Student: The target is a type II toxin-antitoxin system RelE/ParE family toxin from Flavobacteriaceae.

Target sequence: MKYIVEWTLLADASFEDELDFILLKWNNQEVLKFIDLVDQTITTLATGTIQGKVSKKSKIRSFLISKQTTLFFSVDEQNKQIYILLFWNNKSNPKTLKRLLERFE

Starting binder: QSLTEFRRALERLDAAALAIAANGESAADFDDDLEDDSPIGLFFSALRELLEIQKSSSSSESQIALFRRRVLGEEDQ

This is the structural model for those sequences.
């Protein structure tokens, strides 16, 4: 692997929220498909195939994993690390971040 | 102390996300942000701050394996 992948606390919490959303709307089989898709995406990044659109000022990248989910992440080229930051739900009510806030109260 | 900083940065992220939605925009479909005080600019600024706060507490990719095992256990039982 070219990069070591690090998950932030925010990424952990938002990933779990995405799994909860999928389970509520569909079923465990769709949850497993999403987990596999995320695993494939992160593995591709870790091998050195950096995907996604970059914000010039923040240097944060966004990558559309699926119609429902955008991944926000950062690449530290000096230390060869990728930080997984946020799984953003494109389809949810804007109150989705309220659940994240509640987790860290 | 650091939890307070984290929570405040997350509140700013939430506020920016709501403002993006109110403008009919999407954080997923941004053009490169040229204005620091735009909703999209504030969203990425808050994300950057959250990254810097969390760097020392980040964890390995084992989260995928943990959640996969949890789901498979529920499905098989």
């Amino acid at each position: 692997m070219k990069y070591i992948v690090e998950w932030t606390l925010l990424a952990d919490a938002s990933f779990e929220d995405e799994l909860d959303f999928i389970l509520l709307k569909w079923n465990n089989q769709e949850v497993l498909k999403f987990i596999d898709l995320v695993d494939q995406t992160i593995t591709t990044l870790a091998t050195g195939t950096i995907q996604g659109k970059v914000s010039k000022k923040s240097k944060i990248r966004s990558f559309l994993i699926s119609k429902q989910t955008t991944l926000f992440f950062s690449v530290d080229e000096q230390n060869k690390q990728i930080y997984i930051l946020l799984f953003w739900n494109n389809k949810s009510n804007p109150k989705t971040l309220k659940r994240l806030l509640e987790r860290f109260e | 102390q650091s939890l307070t900083e984290f929570r405040r940065a997350l509140e700013r992220l939430d506020a920016a996300a709501l403002a993006i939605a109110a403008n009919g925009e999407s954080a997923a479909d941004f053009d490169d942000d040229l204005e620091d005080d735009s909703p999209i600019g504030l969203f990425f600024s808050a994300l950057r701050e959250l990254l810097e706060i969390q760097k020392s507490s980040s964890s390995s990719e084992s989260q995928i394996a943990l959640f996969r095992r949890r789901v498979l256990g529920e499905e098989d039982q």

Every structure and change in binding we discuss is computed, not measured.

In the first round, do Q54D, S60N and Q63V do anything to binding? Binder Q54 hydrogen-bonds to the backbone of target L9 and L10, S60 grazes target V5 and E6, and Q63 rests on target W7 and D12.

Tutor: Yes, they weaken predicted binding. D54 keeps only the bond to target L9, N60 has no steady contact, and V63 just brushes L9. Binder S59 also loses its backbone bond to target W7, so this stretch probably sits more loosely. The starting design remains the incumbent.

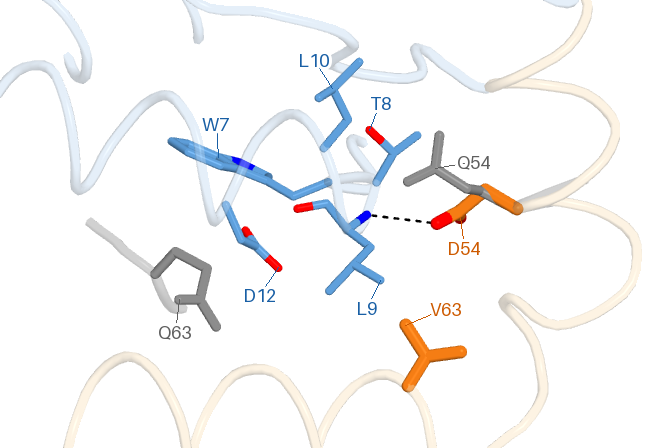
Q54D and Q63V near target W7, T8, L9, L10 and D12, with old side chains gray, new ones orange and target residues blue. The close-ups each come from a single predicted structure, whose polar contacts are dashed; the description keeps to bonds found in a majority of the models.

Student: Are L51H, S58D and F67Q harmful or helpful? Binder L51 lies against target Y83 and L85, S58 hydrogen-bonds to target E6, and F67 covers target F15, E16 and L19.

Tutor: Neither; the prediction is roughly neutral, so the incumbent stays. H51 adds a hydrogen bond to target S74, D58 loses its contacts, and Q67 still reaches F15 and L19. Gains and losses may cancel.

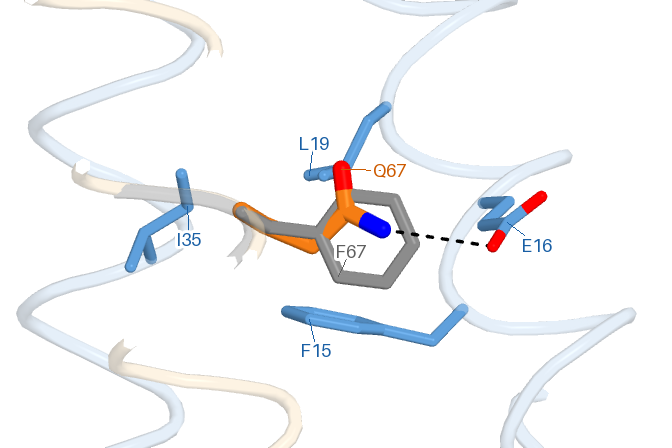
F67Q beside target F15, E16, L19 and I35.

Student: Does a variant with F6Y, L51R and S58E retain less affinity than the incumbent? Binder F6 leans on target F104, L51 on target Y83 and L85, and S58 bonds to target E6.

Tutor: Yes, far less in the prediction, which finds no reliable placement for it. Without contacts we can only speculate: arginine may suit the hydrophobic patch poorly, and glutamate may repel target E6.

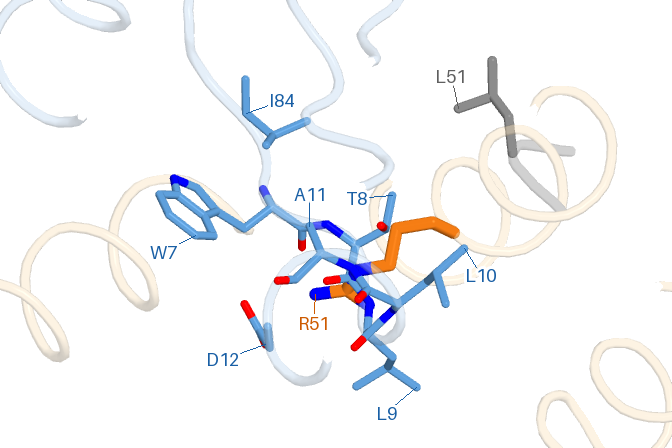
L51R, laid onto the earlier design's pose, near target W7, T8, L9, L10, A11 and D12.

Student: True or false: A27P, G41D and Q54D make a weaker binder. Binder A27 skims target F72, G41 has no steady partner, and Q54 bonds to the target backbone at L9 and L10.

Tutor: False, it is predicted to be stronger and becomes the incumbent. P27 nestles against target F72 and W88, D41 forms a salt bridge with target K57, and D54 keeps the bond to L9. A proline ring against aromatics and a new charge pair are plausible reasons, though neither is tested alone.

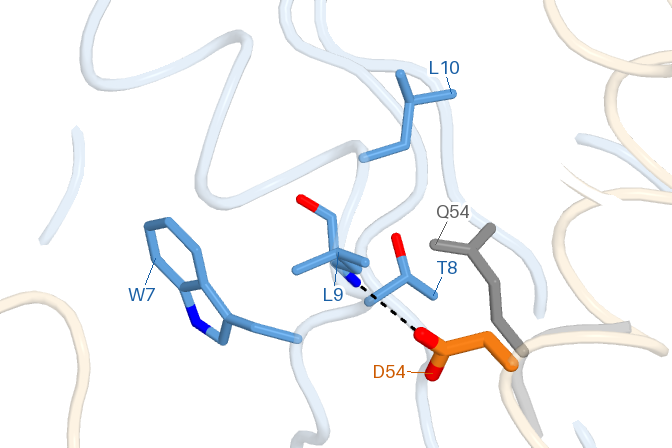
Q54D beside target W7, T8, L9 and L10.

Student: Would I regret ordering L51H with Q63V? Binder L51 touches target Y83 and L85, and Q63 touches target W7 and D12.

Tutor: No, predicted binding improves, and this new incumbent carries both forward. H51 keeps the old partners and adds target T8, while V63 keeps W7 and D12. Nearby, binder S57 gains a hydrogen bond to target E6, and S58 a backbone bond to W7, suggesting a better-seated loop. Both replacements appeared earlier without a gain, so the surrounding changes seem to matter.

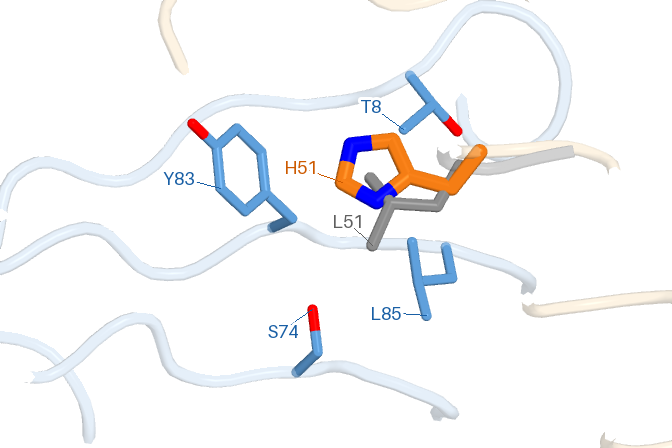
L51H among target T8, S74, Y83 and L85.

Student: Do L18E and S60N give better affinity than the incumbent has? Binder L18 touches target T96, and S60 now sits against target V5 and W7, hydrogen-bonding to both.

Tutor: No, much poorer predicted affinity. E18 forms a salt bridge with target K98, but the binder shifts, N60 loses its hold, and binder D14 loses its bonds to target T96 and L97. One new charge pair apparently cannot make up for that.

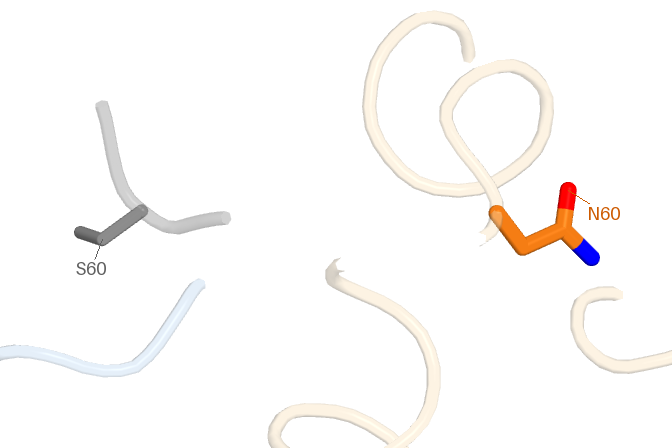
S60N, with the old binder laid onto the new pose and no target residue close enough to draw.

Student: Does pairing S26N with S60N do anything to binding? Binder S26 has no steady contact, while S60 has those bonds to target V5 and W7.

Tutor: Yes, it weakens modelled binding sharply. N26 gains a hydrogen bond to target N90. N60 touches target V5, W7 and I42 but makes neither of serine's bonds. Every variant carrying S60N has done worse, which suggests that this spot prefers the smaller serine, though the replacement never comes alone.

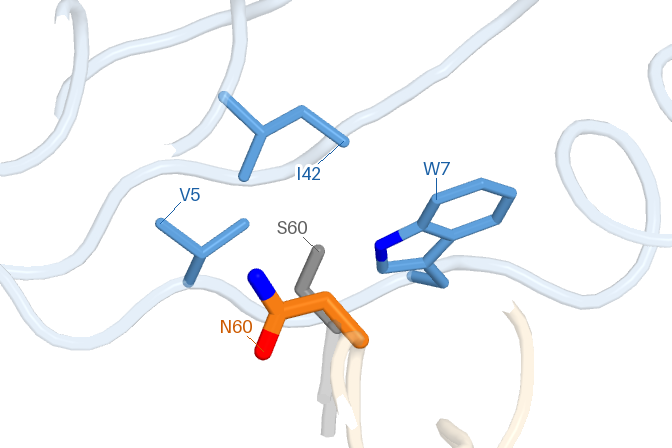
S60N against target V5, W7 and I42.

Student: Are R7L, L18Q and S58W harmful or helpful? Binder R7 touches target E105, L18 touches target T96, and S58 shares a backbone bond with target W7.

Tutor: Very harmful, by the prediction. The binder shifts, with L7 meeting target F104, Q18 losing contact, and W58 lying on target L9 without the backbone bond. Tryptophan may be too bulky for the loop to keep its place.

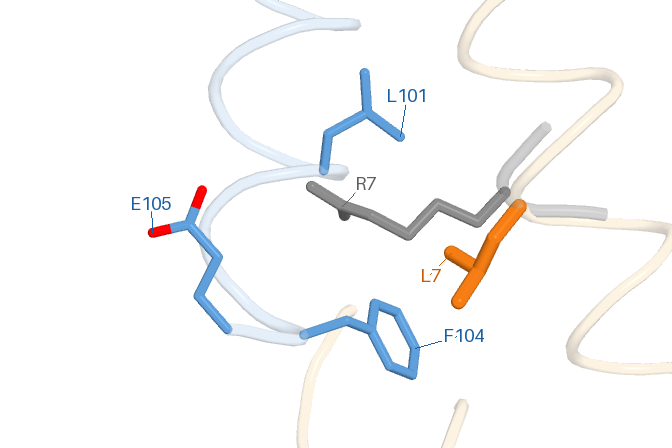
R7L near target L101, F104 and E105.

Student: Does the L47M, R48L and R68Y variant retain less affinity? Binder L47 fits against target I60, F72, L85 and L86, R48 touches target S58, and R68 forms salt bridges with target D36 and D39.

Tutor: Yes, it is predicted to retain much less. The binder slides: M47 moves to target T8 and L10, L48 to target Y83 and L85, and Y68 to target N28 and L32. Tyrosine cannot replace arginine's charge, and losing both the salt bridges and the leucine's fit probably unseats the binder.

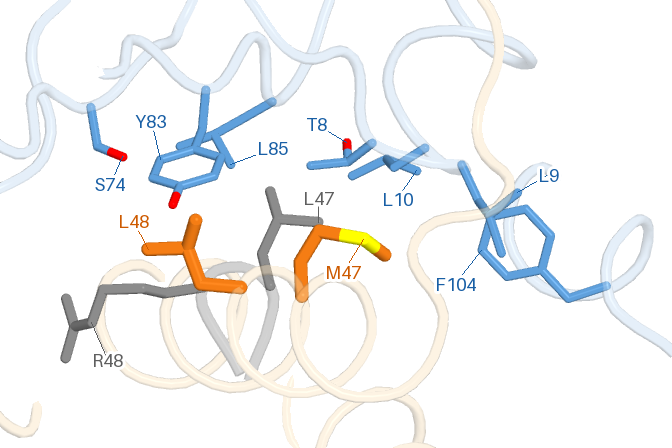
L47M and R48L, with the old binder laid onto the new pose, near target T8, L9, L10, S74, Y83 and L85.

Student: True or false: L10Q, F43V and S60D make a weaker binder. Binder L10 lies against target L100, L101 and F104, F43 against target F72, L86 and W88, and S60 bonds to target V5 and W7.

Tutor: True, far weaker in the prediction, with no trustworthy bound arrangement. Making one hydrophobic anchor polar, shrinking another and placing a charge at the serine's site could each contribute.

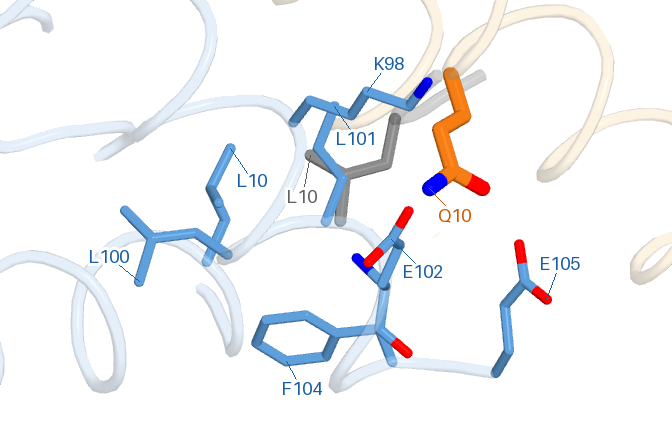
L10Q near target K98, L100, L101, F104 and E105.

Student: Would I regret ordering F6M, H51F and E75T? Binder F6 touches target F104, H51 touches target T8, Y83 and L85, and E75 touches target N28.

Tutor: Probably; predicted binding gets worse. All three keep their partners, and F51 adds target S74, so the local contacts do not explain it. Binder D14 loses its bonds to target T96 and L97, which may matter more.

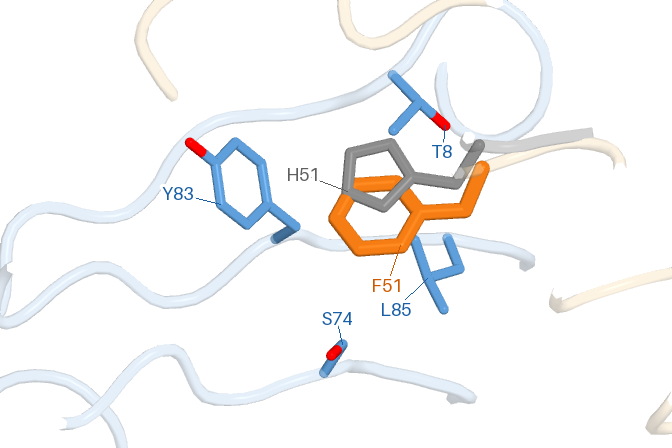
H51F among target T8, S74, Y83 and L85.

Student: Do D54W and S58M give better affinity? Binder D54 now only grazes target L9, and S58 makes the backbone bond to target W7.

Tutor: No, the computed affinity is much poorer. W54 rests on target T8 and L9, but M58 merely brushes L9, the backbone bond disappears, and the binder shifts. Large hydrophobic side chains seem to pull this loop out of position.

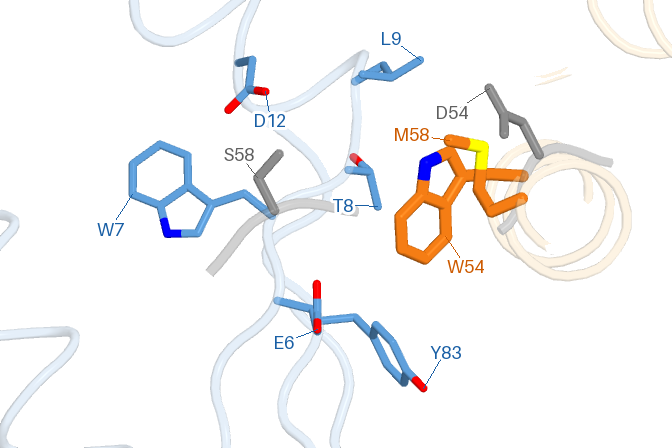
D54W and S58M near target E6, W7, T8, L9, D12 and Y83.

Student: Do F30L, F44R and D54Y do anything to binding? Binder F30 lies along target K53, V54 and S55, F44 touches target S55, S58, I60 and F72, and D54 skims target L9.

Tutor: Yes, they greatly weaken predicted binding, and no dependable complex emerges. I suspect F44R, which puts a positive charge at a partly hydrophobic site near several target lysines, but it is not isolated.

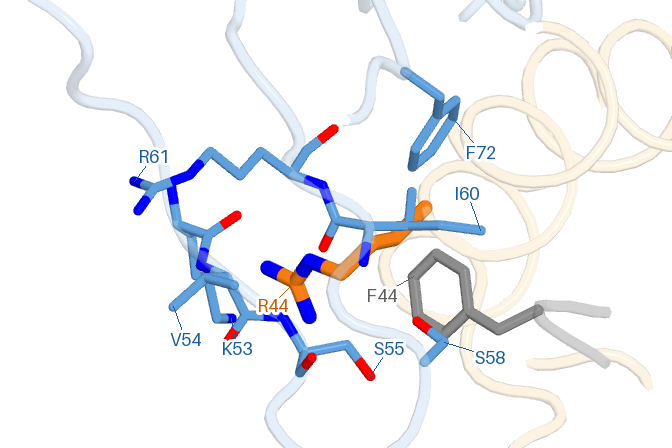
F44R, laid onto the earlier design's pose, near target K53, V54, S55, S58, I60 and F72.

Student: Are R7L, L18Y and S57F harmful or helpful? Binder R7 touches target E105, L18 touches target T96, and S57 hydrogen-bonds to target E6.

Tutor: The model finds them very harmful. The binder shifts, L7 moves to target F104, Y18 meets target P94, and F57 finds no steady partner. Phenylalanine lacks serine's hydroxyl, so the lost bond to E6 may contribute. R7L and a change at position 18 also appeared together in an earlier large drop.

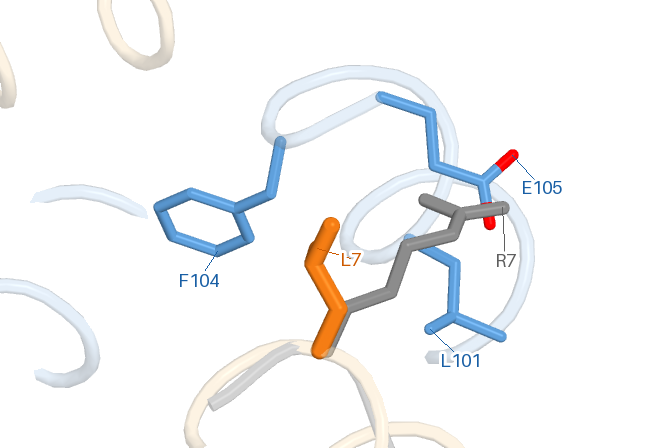
R7L beside target L101, F104 and E105.

Student: Does the L13F, H51F and F67T variant retain less affinity? Binder L13 touches target L97, H51 touches target T8, Y83 and L85, and F67 covers target F15, E16 and L19.

Tutor: Yes, less is predicted. F13 turns toward target L10 and L86, F51 keeps the same partners, and T67 reaches only target F15 and I35. Binder D14 again loses its hydrogen bonds, perhaps because its larger neighbor nudges the first helix.

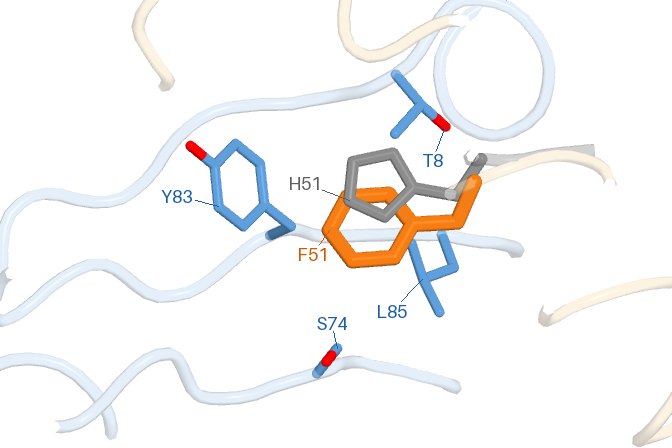
H51F near target T8, S74, Y83 and L85.

Student: True or false: D14H and S26N make a weaker binder. Binder D14 hydrogen-bonds to target T96 and the backbone of L97, and S26 has no steady partner.

Tutor: True, it is predicted to be weaker. H14 touches target P94, L97, K98 and L101 but makes neither bond, while N26 again bonds to target N90. Broader contact apparently does not replace aspartate's well-placed hydrogen bonds.

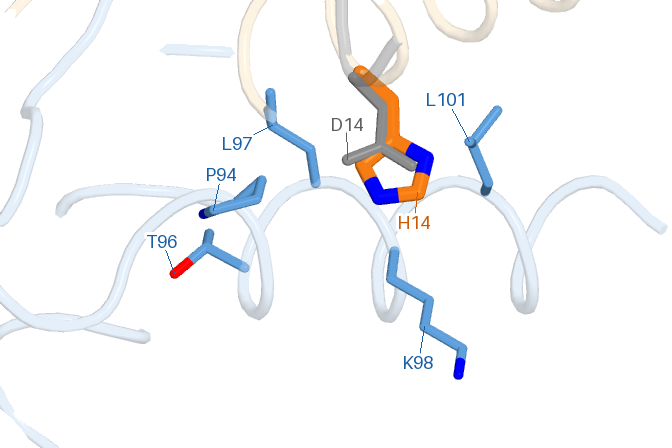
D14H among target P94, T96, L97, K98 and L101.

Student: Which design is best overall?

Tutor: The incumbent from round five, carrying A27P, G41D, L51H, Q54D and Q63V. It is predicted to bind far better than the starting design, and its interface is modelled with confidence.

Final binder: QSLTEFRRALERLDAAALAIAANGESPADFDDDLEDDSPIDLFFSALRELHEIDKSSSSSESVIALFRRRVLGEEDQ

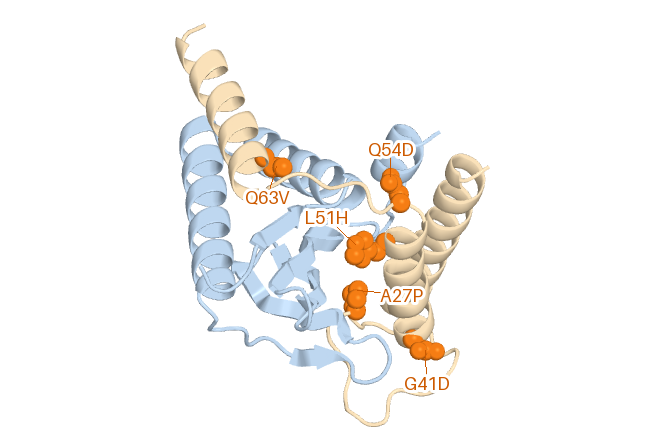
The whole final complex, with the target pale blue, the binder pale orange and side chains that differ from the start as orange spheres.

Student: So what does this target want from a binder?

Tutor: The predictions favor hydrophobic anchors on three surfaces. Binder F6 and L10 meet the target helix bearing L100, L101 and F104. Binder P27, F43, F44 and L47 cover the sheet around target I60, F72, L86 and W88. Binder I64, F67 and V71 lie along the helices bearing target F15, L19, L32 and I35.

Around these, they favor matched polar groups: binder D14 for target T96 and L97, D36 and D41 for target K57, and R68 for target D36 and D39. Histidine suits binder position 51, and small serines at 57, 58 and 60 suit the target strand from V5 to W7.

They disfavor bulky side chains at binder positions 54, 57 and 58, shrinking or adding polarity to the anchors at 10, 43 and 44, and giving up the hydrogen bonds of D14 or S60. Since every round combines replacements, each single-position preference remains an inference.